Q: A phenylalanine sits in a loop of the target site, just after an arginine and a serine. What does a binder need to fit the surface around it? The target is the molecular chaperone HscB from Fistulifera solaris: MYTKYQPFLSSMIRKRKIPAFTKCHRFFFTENAFRVFDLPLRFALDETALRNHYRQLMAQHHPDRSFGVSDDMASLITRSYDTLRYKHRRAMHLMELLGQAVDESSSGDLVGPEFLLEMMEAREEIERVVEDDQLRPLLDDNRRRMEDLAVELDQAVQNNDLETAKRLTARLQYLNRLEETIREKMDTID

The starting design is a minibinder of 64 residues: MTKAEEILEEASKKIDEWVEEYKEGLESAKSPGLKEIYIEMAGPALRKKINEYIDETEEELESL

Modelled complex:
Amino acid sequence: MYTKYQPFLSSMIRKRKIPAFTKCHRFFFTENAFRVFDLPLRFALDETALRNHYRQLMAQHHPDRSFGVSDDMASLITRSYDTLRYKHRRAMHLMELLGQAVDESSSGDLVGPEFLLEMMEAREEIERVVEDDQLRPLLDDNRRRMEDLAVELDQAVQNNDLETAKRLTARLQYLNRLEETIREKMDTID
Amino acid sequence: MTKAEEILEEASKKIDEWVEEYKEGLESAKSPGLKEIYIEMAGPALRKKINEYIDETEEELESL
Repeated sequence: MYTKYQPFLSSMIRKRKIPAFTKCHRFFFTENAFRVFDLPLRFALDETALRNHYRQLMAQHHPDRSFGVSDDMASLITRSYDTLRYKHRRAMHLMELLGQAVDESSSGDLVGPEFLLEMMEAREEIERVVEDDQLRPLLDDNRRRMEDLAVELDQAVQNNDLETAKRLTARLQYLNRLEETIREKMDTID
Repeated sequence: MTKAEEILEEASKKIDEWVEEYKEGLESAKSPGLKEIYIEMAGPALRKKINEYIDETEEELESL
């Protein structure tokens, strides 16, 4: 690919001092949902503020200005919002970013047998419910447990107690699945 | 060398258009985090687009 025109072509690039040509891009992109929303790496966040920020970013996004990456940017904003808005997804993502990824297939070992027994008992209680109005107290209780666990998880992360944070993250997955079970039954009884 | 000059002038225009598009995209990324991500995603895309176009332009010039 050597021609007498190569010096002119090379000059076009150099004269413009294009930043993209001076930066080495060997950097591997690691998706960080907290960075999308300018949030610190901590578990606690203001969910209302996050939703408002998401809406603002999506309203200001201009697809035609991104060199064919505009769909990727919109998808990134949406995925990042979905990751952060749900406590169980936020926790998993945070642990991954801290180098403490939780393998869902080993979550049972992390949560311990006492917690597993509690989950089994909760599932049996849900199965015994025959009226929809009896599910609401169970849902409210599960959400309270998730809020209490969220406080503990944020404290563990802030204290750099990553072993505890990892175990609490695994527990959060179980509580989320329990919530899904309750909601699915509420839809079925209705 | 009017033909080669026309090809090089058109290439210069295309590169300017893409650089301006990059600047506009960067301005539209309103948060610092999105600006950093835009640079990481759109920077390589701009470089690839310019490099491919330069290669095509060189081939066109060789055919003269």

A: That residue is the target's F67. All structures and binding changes here are computed from models of the complex, and none is measured. Each variant is compared with the reference, the best design so far.

Q: What does Y38D do in the binder's second helix?

A: The starting design has no reliable placement on the target, so the contacts of Y38 are unknown. The edit is predicted to diminish binding. The variant is also unplaced, leaving no contacts to explain why.

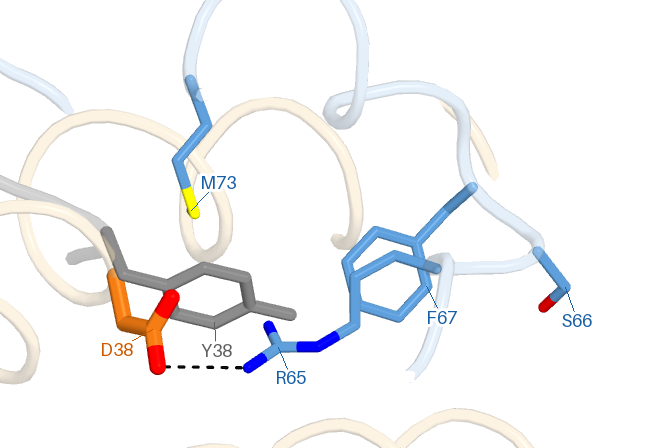
Y38D near target R65, S66, F67 and M73, with the old side chain gray, the new one orange and target residues blue. The close-ups each come from a single predicted structure, whose polar contacts are dashed; the text follows the consensus of the predictions, so the two can differ.

Q: And S28D, in the first helix?

A: S28 has no known partner, and the edit is predicted to be neutral. D28 does form a modelled salt bridge with target R65, but an exposed charge pair may barely repay the cost of shedding water.

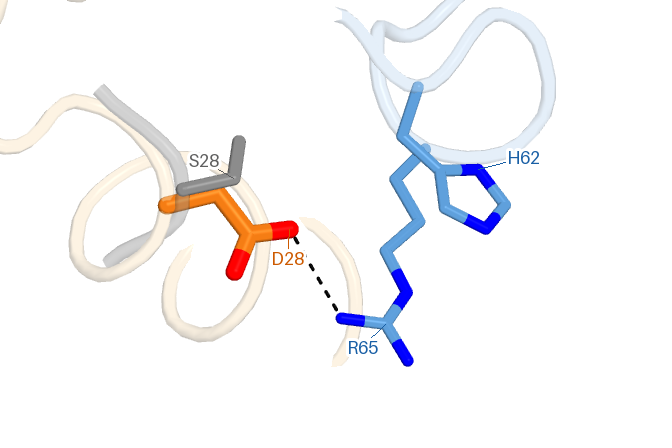
S28D beside target H62 and R65.

Q: What about R47K, T57V and E58K together?

A: These second-helix residues have no dependable contacts to begin with. The set is predicted to be neutral, and the binder's position stays uncertain.

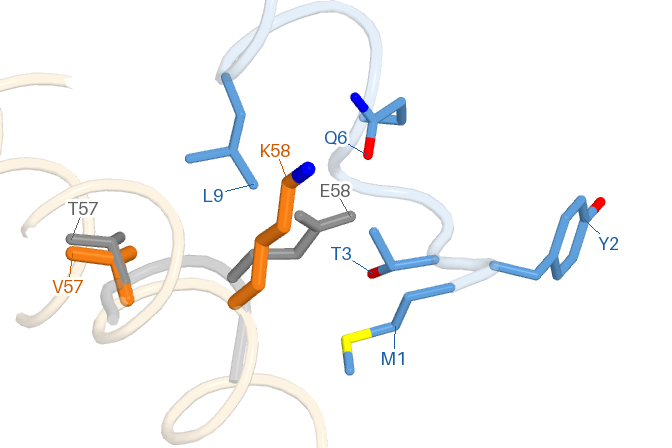
E58K and T57V with target M1, Y2, T3, Q6 and L9.

Q: Suppose R47K comes with Y22V and A42E?

A: The original residues, spread over both helices, again have unknown partners. This combination is predicted to be deleterious. No trustworthy interface emerges, and no single edit can be blamed.

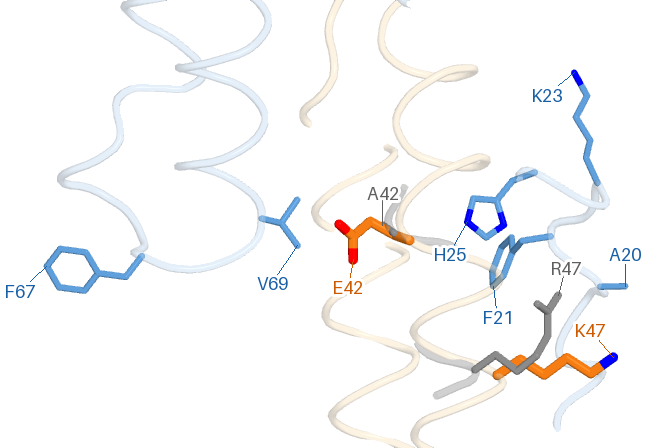
R47K and A42E with target A20, F21, F67 and V69.

Q: How do L8F, A11L and Y22R fare?

A: All lie in the first helix, with no established contacts. Together they are predicted to diminish binding, for reasons the unresolved complex cannot show.

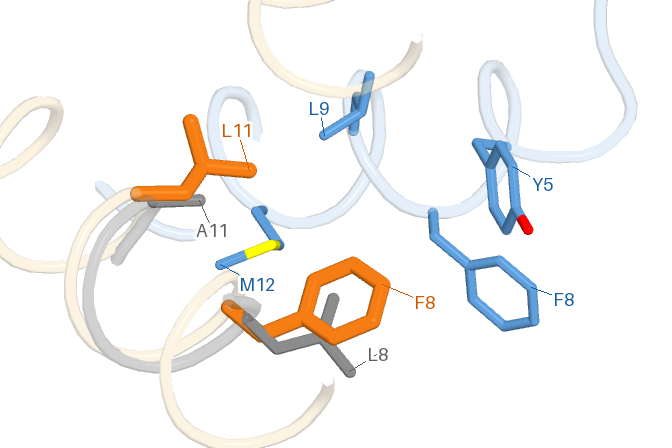
L8F and A11L near target Y5, F8, L9 and M12.

Q: What if E21D shortens an acid in that helix?

A: What E21 touches is uncertain, and shortening it is predicted to be neutral. D21 has no clear partner either.

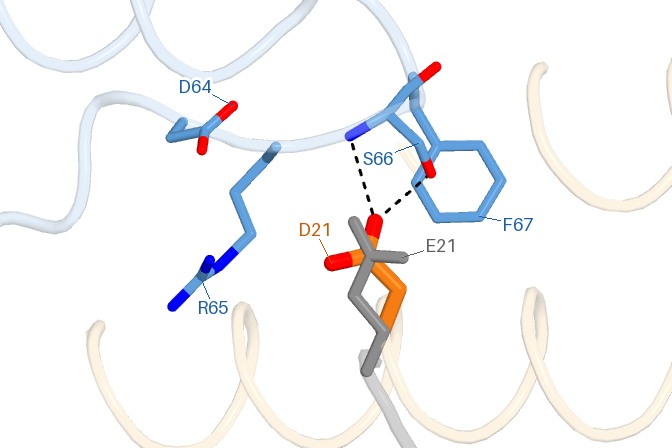
E21D beside target D64, R65, S66 and F67.

Q: And the same swap late in the second helix, E62D?

A: E62 likewise lacks an assigned partner. Predicted binding is essentially unchanged, with the docking still unsettled.

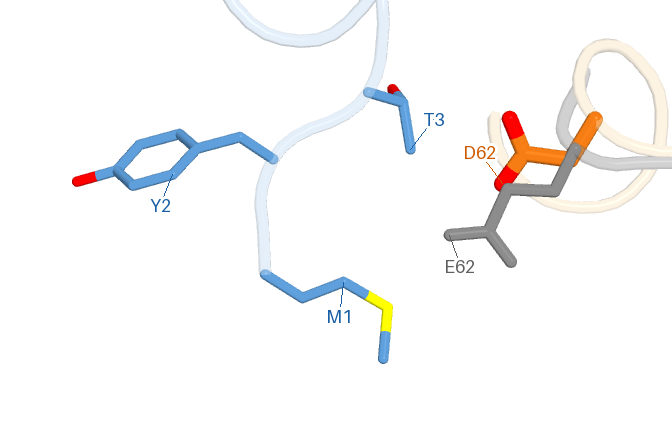
E62D near target M1, Y2 and T3.

Q: What comes of A45M?

A: The contacts of A45, in the second helix, are unknown. The edit is predicted to be neutral, and the longer nonpolar side chain does not settle the binder.

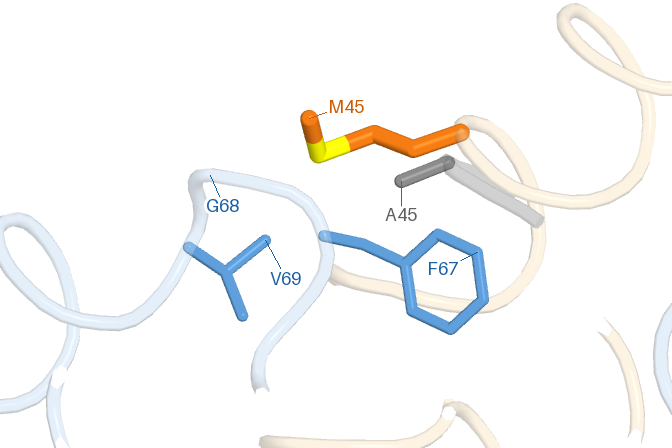
A45M with target F67, G68 and V69.

Q: How about M41F, R47K and E58I?

A: None of these second-helix residues starts with a known partner. The trio is predicted to boost binding and becomes the reference. The binder now has a defined position: F41 rests against target V69, D72, M73 and L76, I58 meets target L9, and K47 makes no consistent contact. The ring and the isoleucine plausibly anchor the helix on separate hydrophobic patches, though their contributions cannot be separated.

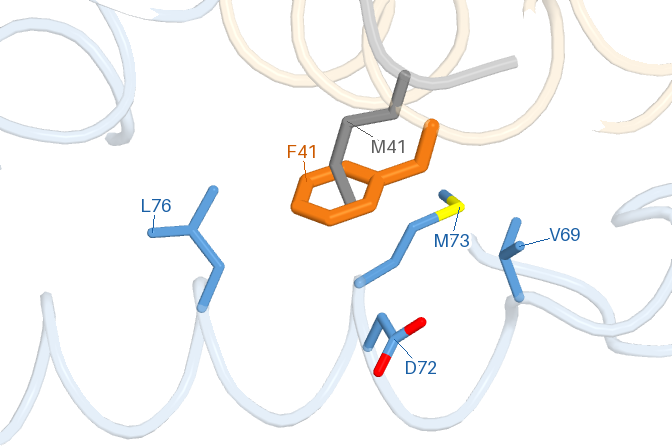
M41F with target V69, D72, M73 and L76.

Q: From there, what do E21H, A29F and K47Y do?

A: E21 grazes target R65 and F67, while K47 and the loop residue A29 have no lasting partners. The set is predicted to be deleterious, and the defined placement disappears. Removing an acid near target R65 may contribute.

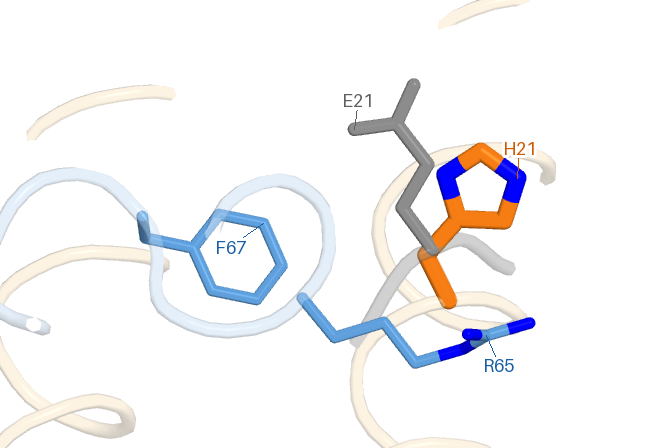
E21H beside target R65 and F67.

Q: And A29F alone?

A: A29 makes no regular contact, and its replacement is predicted to be neutral. F29 of the binder reaches target M73, but binder V19, P32 and I37 lose their packing against target R16, D38 and F29, respectively. Gain and losses may cancel, and the edit is not kept.

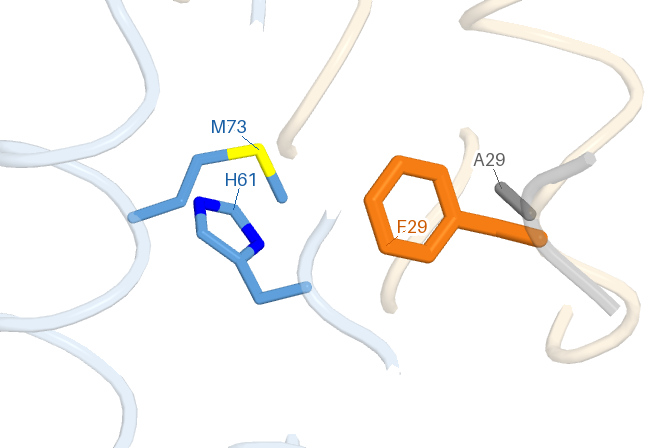
A29F near target H61 and M73.

Q: What happens with G25S?

A: G25, in the first helix, just brushes target R65. Serine is predicted to diminish binding, and the docking becomes uncertain. There may be little room for a side chain beside this target loop.

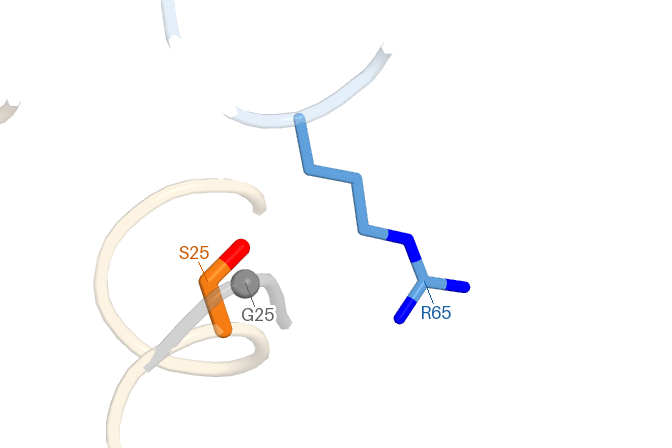
G25S beside target R65.

Q: What about M1I, A42S and G43S?

A: Only A42 touches the target, lightly, at S66, F67 and V69. The set is predicted to be strongly deleterious and leaves no reliable complex. A hydroxyl at position 42 could suit that largely nonpolar spot poorly, but the other edits may matter too.

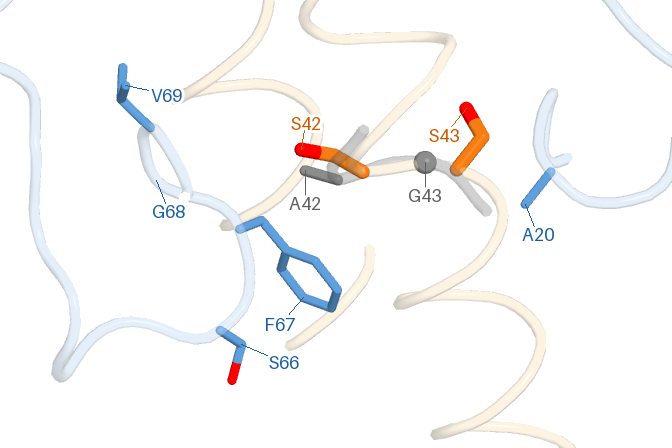
A42S and G43S with target A20, S66, F67 and V69.

Q: And M1E, V19D and P32K?

A: M1 has no stable partner, V19 lies against target R16 and I18, and P32 meets target D38. These edits are predicted to diminish binding sharply, and the binder loses its placement. Possible causes include putting a charge against target I18 and removing the proline at the start of the second helix.

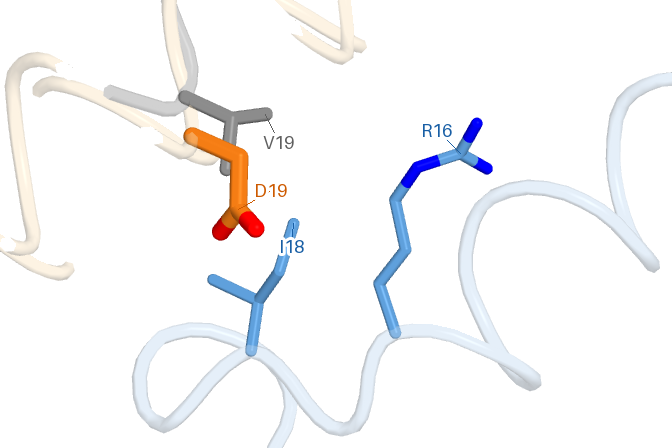
V19D near target R16 and I18.

Q: What does F41A do?

A: F41 covers target V69, D72, M73 and L76. Trimming it is predicted to be deleterious, with no dependable docking left. This single edit suggests that the ring matters, probably because a methyl group cannot cover the patch.

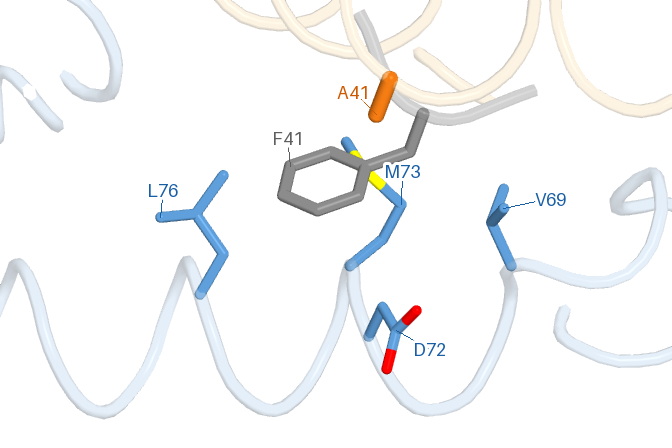
F41A with target V69, D72, M73 and L76.

Q: And I37G, a helical turn away?

A: I37 presses against target F29, V36, M73 and L76. Glycine is predicted to boost binding greatly, and this variant becomes the reference. G37 only skims target F29, M73 and L76, but binder S31 gains hydrogen bonds to the backbone of target R35 and V36, and binder E21 gains one to target S66. Binder L8, V19 and Y22 lose packing against target Y5, R16 and I18, respectively. Removing the bulky side chain probably lets the binder reseat, bringing those polar groups within reach.

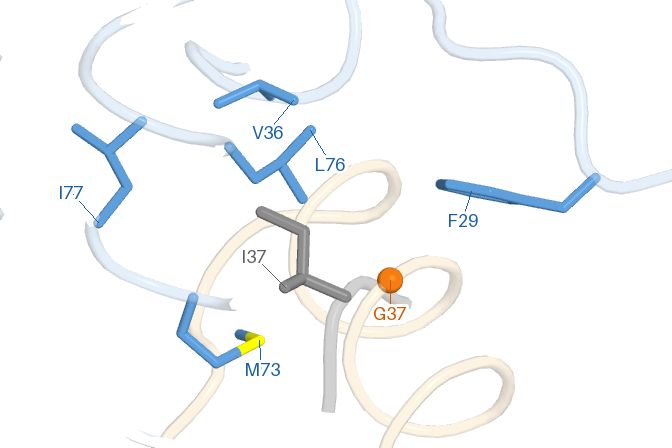
I37G with target F29, V36, M73, L76 and I77.

Q: How do E24P, S31Q and A42D fare?

A: E24 lightly touches target P63, S31 bonds to the backbone of target R35 and V36, and A42 sits against target V69. The combination is predicted to be highly deleterious, leaving the complex unresolved. Each edit is suspect: proline can disrupt the first helix, glutamine may be too long for those bonds, and aspartate puts a charge against valine.

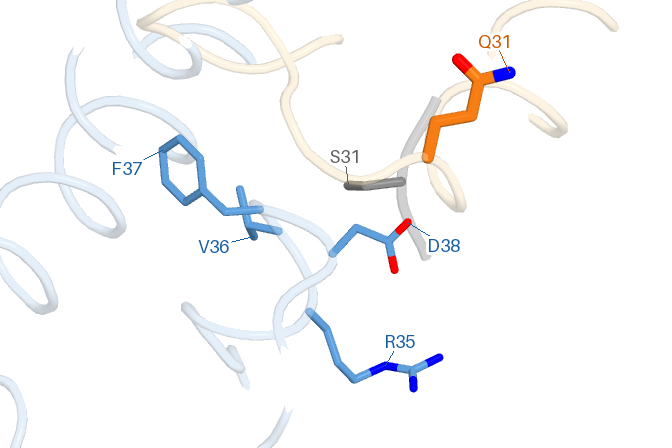
S31Q, laid onto the earlier design's pose, with target R35, V36, F37 and D38.

Q: What about E62F?

A: E62 leans on target T3. The edit is predicted to be neutral and is not kept. F62 meets the same threonine, while binder N51 loses contact with target F21 and binder I58 with target T3. The ring seems to add little at this edge.

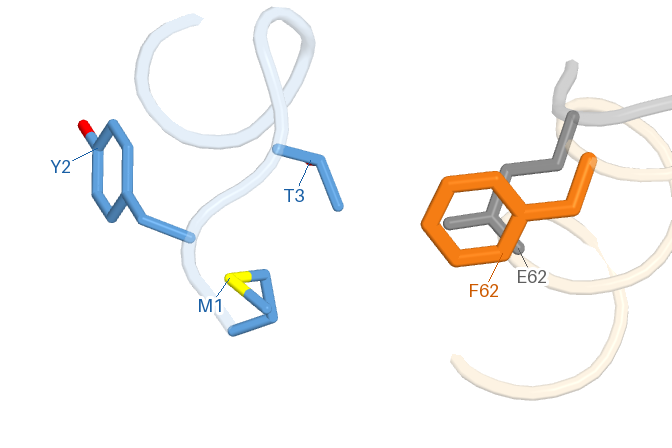
E62F near target M1, Y2 and T3.

Q: Which design comes out best overall?

A: The one carrying I37G, M41F, R47K and E58I, which together are predicted to boost binding greatly over the start, with a confidently modelled interface: MTKAEEILEEASKKIDEWVEEYKEGLESAKSPGLKEGYIEFAGPALKKKINEYIDETIEELESL

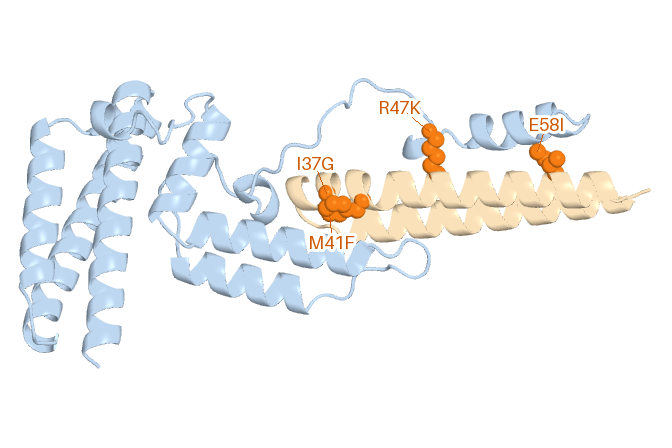
The whole final complex, with the target pale blue, the binder pale orange and side chains that differ from the start as orange spheres.

Q: So what does this target want from a binder?

A: The predictions favor a largely hydrophobic face on the second helix, with bulk in particular places. An aromatic ring at binder position 41 suits target V69, M73 and L76, while glycine is preferred to isoleucine at 37. Binder I50, I54 and I58 follow the patch around target L9 and I13, and binder Y22, A45 and L46 gather around target F67, although their individual worth is not established.

Polar contacts complete the modelled fit: binder S31 bonds to the backbone of target R35 and V36, binder E21 bonds to target S66, and binder D16 and E36 pair with target R16 and R35, respectively.

The predictions disfavor alanine at binder position 41 and serine at 25. They also disfavor polar or charged residues at 42 and aspartate at 19, though only on the evidence of combined edits. Extra aromatic rings at binder positions 29 or 62 bring no predicted gain.